Biochemist: The target is an immunity protein Imm33 domain-containing protein from Ornithinimicrobium, possibly a single domain of it, with the sequence: MELDAARVARIYGSPLHLPDPSEMLGLAQDAREEAWPLNGLRHRPEGGACGWFVWAGEELSADPDFFRPVHVGHLATRCPSVLPYLGLAPGWRFLIAPGYEDVWCDPSLLSPVVRRW

The starting nanobody, numbered sequentially along the chain, is: QVQLQESGGGLVQAGESLRLSCAASGGILRYFNTGWFRQAPGKEREFVASIRGVKGDTYAMDFVKGRFTISRDNSKNTLYLQMNSLKPEDTAVYYCAAERLGRLDSGEFIADYWGQGTQVTVSS

Computed backbone of the complex, before any changes:
Amino acid sequence: MELDAARVARIYGSPLHLPDPSEMLGLAQDAREEAWPLNGLRHRPEGGACGWFVWAGEELSADPDFFRPVHVGHLATRCPSVLPYLGLAPGWRFLIAPGYEDVWCDPSLLSPVVRRW
Amino acid sequence: QVQLQESGGGLVQAGESLRLSCAASGGILRYFNTGWFRQAPGKEREFVASIRGVKGDTYAMDFVKGRFTISRDNSKNTLYLQMNSLKPEDTAVYYCAAERLGRLDSGEFIADYWGQGTQVTVSS
């Protein structure tokens, strides 16, 4: 939702960069609503990818199959709680759970993506 | 946002036990990897033990294994270090630390938040 995303961006001091629903993001196989905590980080958008990677639990994996491409528009059924955060600009991260929210900027995410994963 | 405050340090004799506590506020420890580091005078801060956020599994360095036990009480939002069979070489300032989840697993605990430290002195 644009209003919720604009609010989150304003509160945390991020520029607002709304992804298009037809853009792709990386979604970890086990990421779904209530698989707390839900994590996200955003690299620079590139070729139809909005830059977001979203996963559940405590660790990122370097496994090339850890993330699968999904359209931003399909996330509403899988993980609706992350939608308000997707307007955060490249370089931003979130970690959310019931009663808990952590949003921060990690400039290292803006480096070239060649060894990100 | 999370703030960490250690307590329980002090002066003890070799062979005795001590329990450190780390109370957290402004965050929920279950959603962090948490651990203890120590720094002896003139040395670099060194990792001692950790407990994983959601999974809760623990790890301790060989130099304290079998003597130190890390634990967490989620209802009190508090991390503990039980230190048994203390030796003079355990003398150090002990720091509570928290690492945000979601880093690529490098095998290293990279703390984002630190406590102020509590002094542990073990006399021979």

Structural biologist: All structures and binding outcomes here are computed, and none has been measured.

Biochemist: The first design changes the binder's isoleucine 28 to asparagine in CDR1, arginine 52 to threonine in CDR2 and leucine 101 to methionine in CDR3. Ile28 rests on target Tyr100, Arg52 forms a salt bridge with target Glu59, and Leu101 lies against target Glu58 and Leu95. What happens?

Structural biologist: It ranks better and becomes the incumbent. Asn28 stays on Tyr100, Thr52 only grazes Glu58, and Met101 keeps the Glu58 contact and gains a backbone hydrogen bond with target Arg93. The salt bridge goes, but binder Asp105 also leaves Glu59, which may ease repulsion. No single replacement can take the credit.

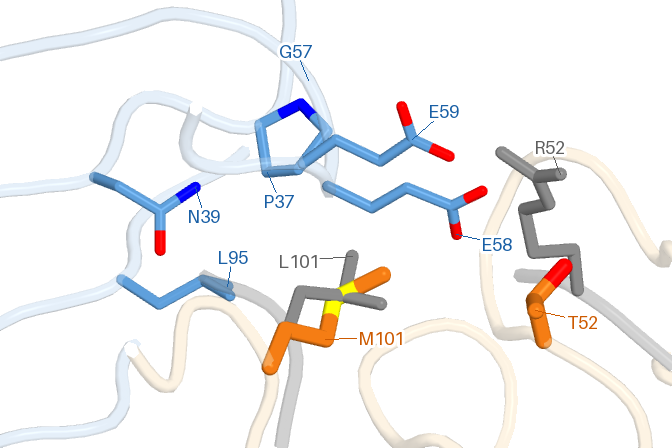
Leucine 101 to methionine and arginine 52 to threonine near target Glu58, Glu59 and Leu95, with old side chains gray, new ones orange and target residues blue. These views use one predicted model apiece and draw its polar contacts as dashes; only those that persist from model to model count as bonds in the text.

Biochemist: What about glycine 102 to asparagine in CDR3? The glycine offers only a backbone hydrogen bond to target Arg93.

Structural biologist: The predicted effect is positive, so this is the new incumbent. Asn102 keeps that bond, sits against target Trp55, Glu58 and Glu59, and hydrogen-bonds to Asn39, Trp55 and the backbone of Gly57, Glu59 and Leu60. An amide both donates and accepts hydrogen bonds, so it probably satisfies a polar pocket that glycine leaves empty.

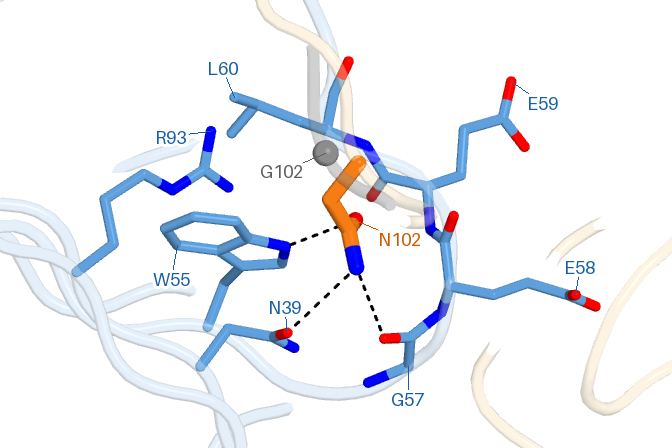
Glycine 102 to asparagine among target Asn39, Trp55, Arg93 and residues 57 to 60.

Biochemist: Next come glycine 27 to serine and asparagine 33 to tryptophan in CDR1, with valine 54 to isoleucine in CDR2. Gly27 brushes target Tyr100 and Asn33 brushes Glu58, while Val54 touches Pro37 and makes a backbone hydrogen bond with Glu58.

Structural biologist: That design ranks far worse, and the incumbent stays. Ser27 hydrogen-bonds to Tyr100, Trp33 does so to Glu58, and Ile54 keeps valine's contacts while also leaning on Glu58. These added contacts don't explain the loss.

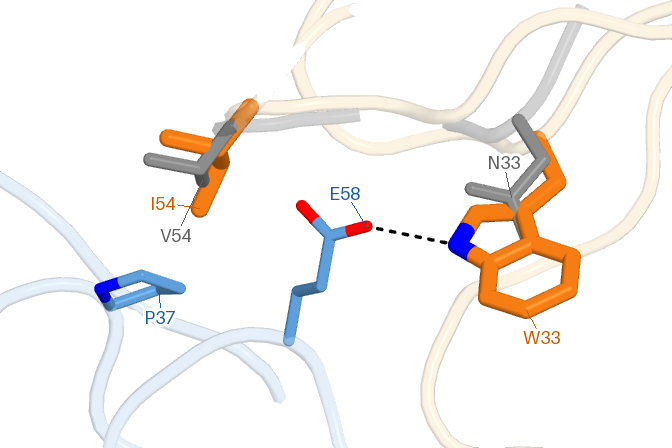
Valine 54 to isoleucine and asparagine 33 to tryptophan beside target Pro37 and Glu58.

Biochemist: Take asparagine 28 to arginine, tyrosine 31 to leucine and arginine 100 to glutamine. In CDR1, Asn28 meets target Tyr100, and Tyr31 nestles among Pro37, Leu95, Ala97 and Tyr100. In CDR3, binder Arg100 pairs with target Asp102 and lies on Trp104.

Structural biologist: It is much less likely to bind, by the model, which cannot place it reliably on the target. Losing the aromatic ring or the salt bridge could be responsible, but this design doesn't separate the replacements.

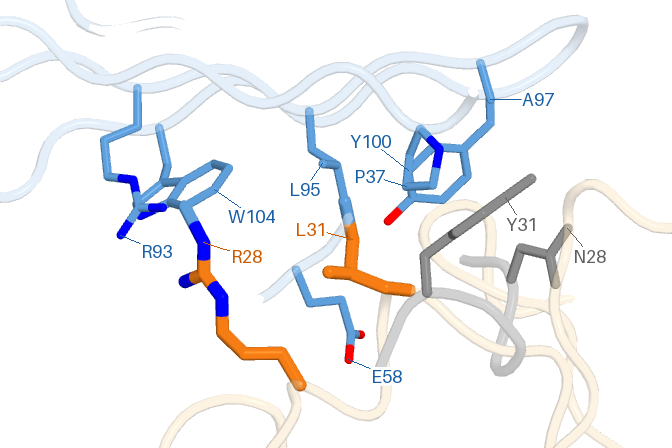
Tyrosine 31 to leucine and asparagine 28 to arginine, with target Pro37, Leu95, Ala97 and Tyr100.

Biochemist: And tyrosine 31 to serine alone, at that same patch of target Pro37, Leu95, Ala97 and Tyr100?

Structural biologist: The replacement is predicted to be very harmful, and no dependable complex emerges. Serine has a hydroxyl too, but is presumably too small to cover this largely hydrophobic surface.

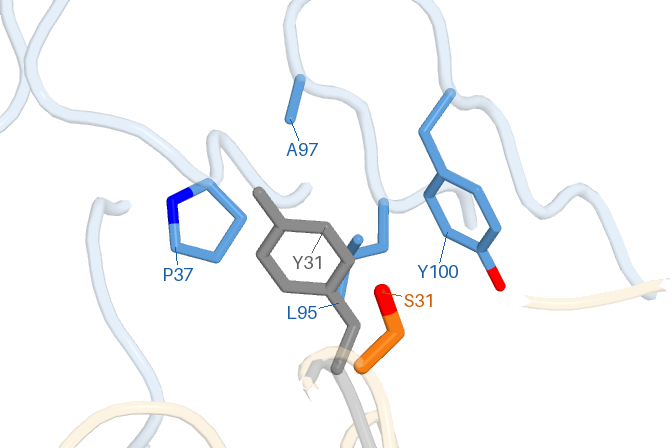
Tyrosine 31 to serine, laid onto the earlier design's pose, with target Pro37, Leu95, Ala97 and Tyr100.

Biochemist: How does tyrosine 31 to isoleucine fare on that patch?

Structural biologist: It is a far poorer predicted binder, again with an uncertain placement. Hydrophobicity alone seems insufficient, and the patch probably needs the reach and flat face of the ring. We keep Tyr31.

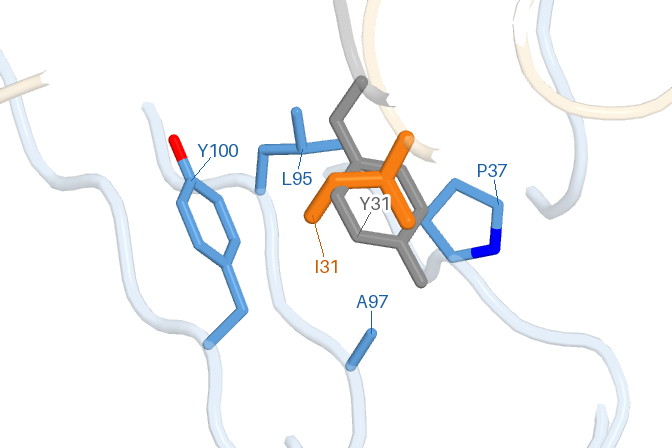
Tyrosine 31 to isoleucine facing target Pro37, Leu95, Ala97 and Tyr100.

Biochemist: Now combine glycine 27 to aspartate, phenylalanine 32 to leucine, arginine 100 to glycine and asparagine 102 to serine. Gly27 and Phe32 in CDR1 skim target Tyr100, and Phe32 also skims target Asp102. Arg100 holds that aspartate and Trp104, and Asn102 fills the polar pocket.

Structural biologist: The predicted effect is strongly negative, with no trustworthy binding arrangement. The design removes a salt bridge, shortens the pocket residue and adds an acid near an acidic surface. Any of these might contribute.

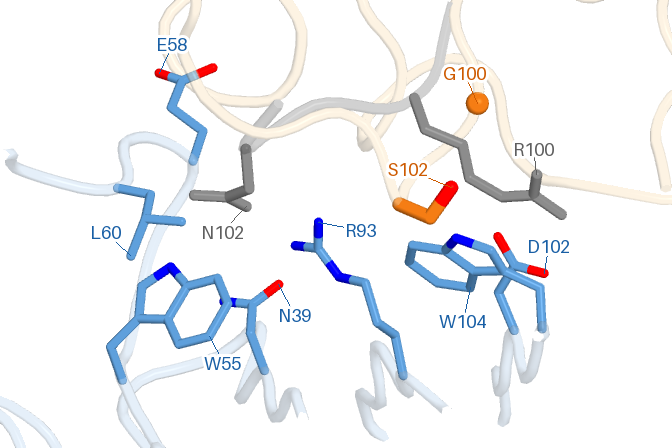
Asparagine 102 to serine and arginine 100 to glycine, laid onto the earlier design's pose, with target Asn39, Trp55, Asp102 and Trp104.

Biochemist: Another design has phenylalanine 32 to tyrosine, methionine 101 to leucine, asparagine 102 to glycine and leucine 104 to proline. Phe32 and Asn102 sit as before, and Met101 lies against target Glu58. Leu104, in CDR3, touches target Leu109 and has a backbone hydrogen bond with Arg116.

Structural biologist: It ranks far worse, and the model settles on no convincing complex. Glycine gives up the amide's bonds and proline restricts the backbone, but the blame can't be apportioned. The incumbent stands.

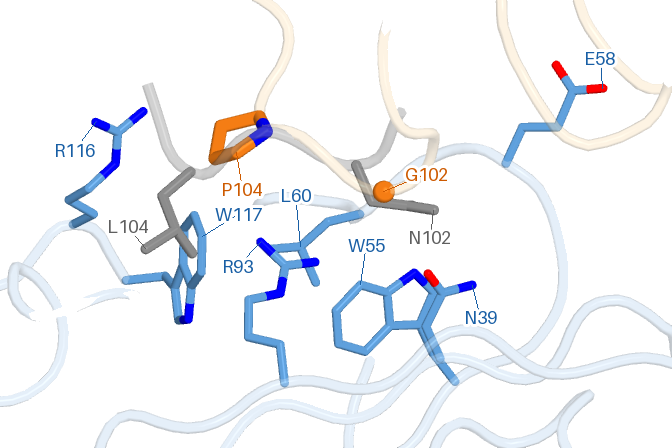
Asparagine 102 to glycine and leucine 104 to proline, with target Asn39, Trp55, Arg116 and Trp117.

Biochemist: What does glycine 27 to arginine do alone? The glycine hardly reaches target Tyr100.

Structural biologist: It is predicted to be helpful and is carried forward. Arg27 forms a salt bridge with target Asp102, already the partner of binder Arg100. Binder Asn28 gains a backbone hydrogen bond with Tyr100, Arg30 settles against that ring, and Val54 meets Glu58. The long, positive side chain probably helps seat CDR1.

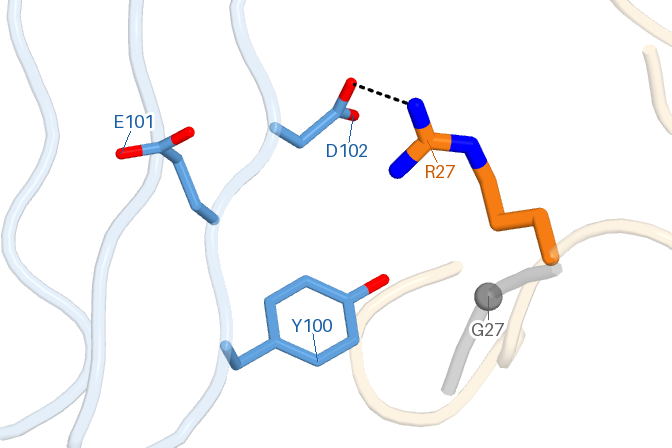
Glycine 27 to arginine near target Tyr100, Glu101 and Asp102.

Biochemist: Consider aspartate 57 to lysine in CDR2, with serine 106 to proline, glutamate 108 to glycine and isoleucine 110 to leucine in CDR3. Asp57 sits near the like charge of target Glu58, and the others make no lasting target contact.

Structural biologist: This is a better predicted binder and takes over as incumbent, with all four replacements. Lys57 forms a salt bridge with target Glu59, while the others still lack a persistent contact. Turning repulsion into attraction is the likeliest reason, though effects on CDR3's shape or charge can't be excluded.

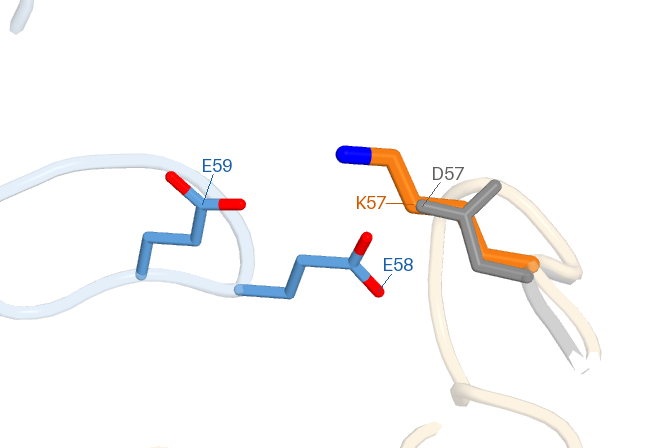
Aspartate 57 to lysine beside target Glu58 and Glu59.

Biochemist: Then there is arginine 30 to tryptophan, tyrosine 31 to glutamine and asparagine 102 to glutamine. Arg30 leans on target Tyr100, Tyr31 covers its hydrophobic patch, and Asn102 bonds within the pocket by Asn39 and Trp55.

Structural biologist: By the model, it is far less likely to bind, and its position on the target is unresolved. Losing Tyr31 may be enough, given the earlier designs. Glutamine could also be too long for the pocket, but that isn't isolated.

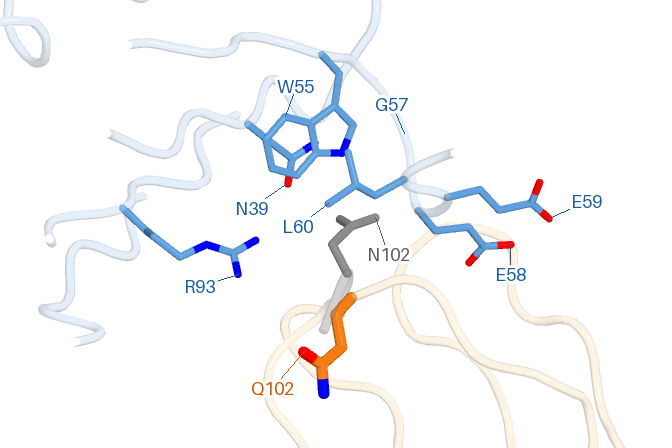
Asparagine 102 to glutamine, laid onto the earlier design's pose, with target Asn39, Trp55 and Arg93.

Biochemist: What of arginine 30 to serine, phenylalanine 32 to glutamine and lysine 55 to arginine? Arg30 rests on target Tyr100, and Phe32 lightly contacts Tyr100 and Asp102. Lys55, in CDR2, lies along Glu58 and makes a backbone hydrogen bond with it.

Structural biologist: The set is predicted to be very harmful, leaving no reliable structure to inspect. Position 55 keeps its charge, so I suspect the lost Arg30 contact or a role for Phe32 in shaping CDR1, but the cause is uncertain.

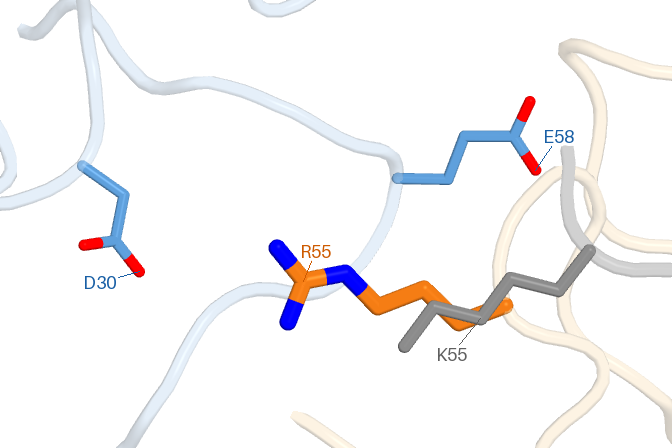
Lysine 55 to arginine with target Asp30 and Glu58.

Biochemist: Suppose we change only arginine 27 to tyrosine, where the arginine touches and salt-bridges target Asp102.

Structural biologist: That ranks far worse, so Arg27 stays. Tyr27 lies against target Tyr100 and Asp102, but the salt bridge is gone, along with Asn28's backbone bond and Arg30's contact to Tyr100. New backbone bonds to Glu58 don't compensate. This position appears to need positive charge more than bulk.

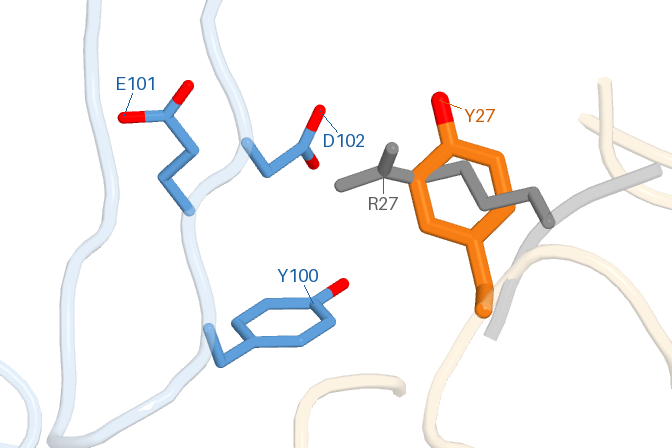
Arginine 27 to tyrosine near target Tyr100, Glu101 and Asp102.

Biochemist: And threonine 34 to methionine in CDR1? The threonine has no regular contact with the target.

Structural biologist: It is predicted to be harmless, ranking about the same, and the incumbent keeps Thr34. Met34 doesn't engage the target either, which probably explains the tolerance. Binder Leu104 gains a backbone hydrogen bond with target Arg116, to no evident benefit.

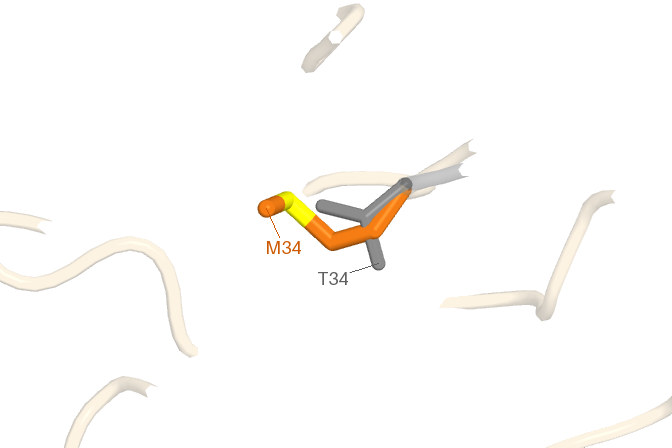
Threonine 34 to methionine, with no target residue close enough to be drawn.

Biochemist: What happens with methionine 101 to leucine alone? The methionine rests against target Glu58.

Structural biologist: The predicted effect is strongly negative. Leu101 touches Glu58 and adds target Leu95, but binder Thr52 loses its hydrogen bond to Glu58, and Asn28's backbone bond and Arg30's contact with Tyr100 disappear. Branched leucine may shift the binder where flexible methionine adapts, so we retain Met101.

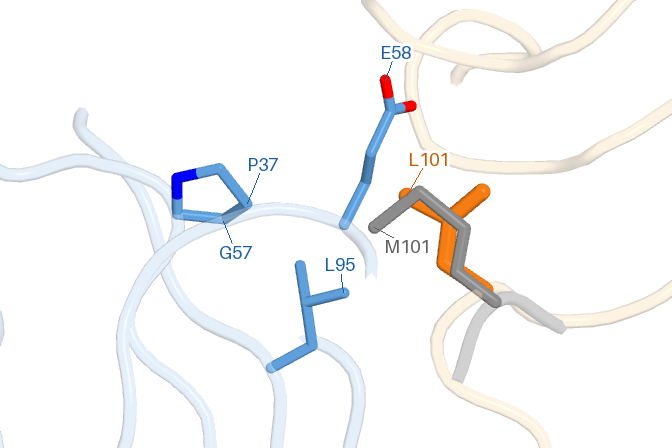
Methionine 101 to leucine among target Pro37, Gly57, Glu58 and Leu95.

Biochemist: And asparagine 102 to glycine alone? The asparagine bonds to target Asn39, Trp55, Arg93 and the backbone of Gly57, Glu59 and Leu60.

Structural biologist: It is a much poorer predicted binder. Gly102 makes only a backbone-to-backbone hydrogen bond with Glu58. Met101 reaches target Leu95, but the same Asn28 and Arg30 interactions with Tyr100 are lost. The amide likely anchors the wider interface.

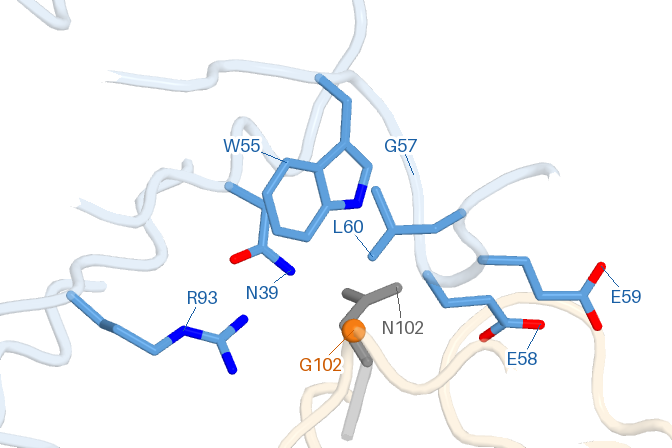
Asparagine 102 to glycine among target Asn39, Trp55, Arg93 and residues 57 to 60.

Biochemist: Which design is best overall?

Structural biologist: The incumbent, which ranks far better than the start and has a confidently predicted interface. Its replacements are Arg27, Asn28, Thr52, Lys57, Met101, Asn102, Pro106, Gly108 and Leu110, giving: QVQLQESGGGLVQAGESLRLSCAASGRNLRYFNTGWFRQAPGKEREFVASITGVKGKTYAMDFVKGRFTISRDNSKNTLYLQMNSLKPEDTAVYYCAAERMNRLDPGGFLADYWGQGTQVTVSS

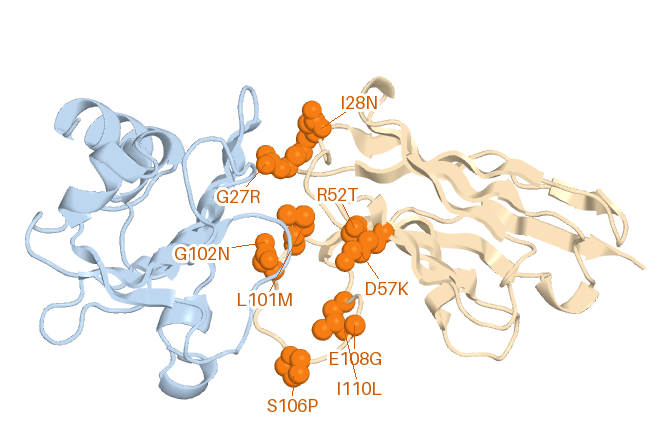
The whole final complex, with the target pale blue, the binder pale orange and side chains that differ from the start as orange spheres.

Biochemist: So what does this target want from a binder?

Structural biologist: The predictions favor a tyrosine ring at binder position 31, over target Pro37, Leu95, Ala97 and Tyr100, and asparagine at 102, in the polar pocket by Asn39 and Trp55. They also favor arginine at 27, facing target Asp102, and flexible methionine at 101, against Glu58. Lys57 opposite target Glu59, Arg100 at Asp102 and Trp104, and Arg30 on Tyr100 look useful too, though none is changed alone. Binder Thr52, Val54 and Lys55 surround Glu58, and Leu104 meets target Leu109 and Trp117.

The predictions argue against small or aliphatic side chains at 31, glycine at 102, leucine at 101, losing the charge at 27 and, more tentatively, acids near the target's glutamates. Added contacts alone are a poor guide, since several designs gain some and still rank far worse.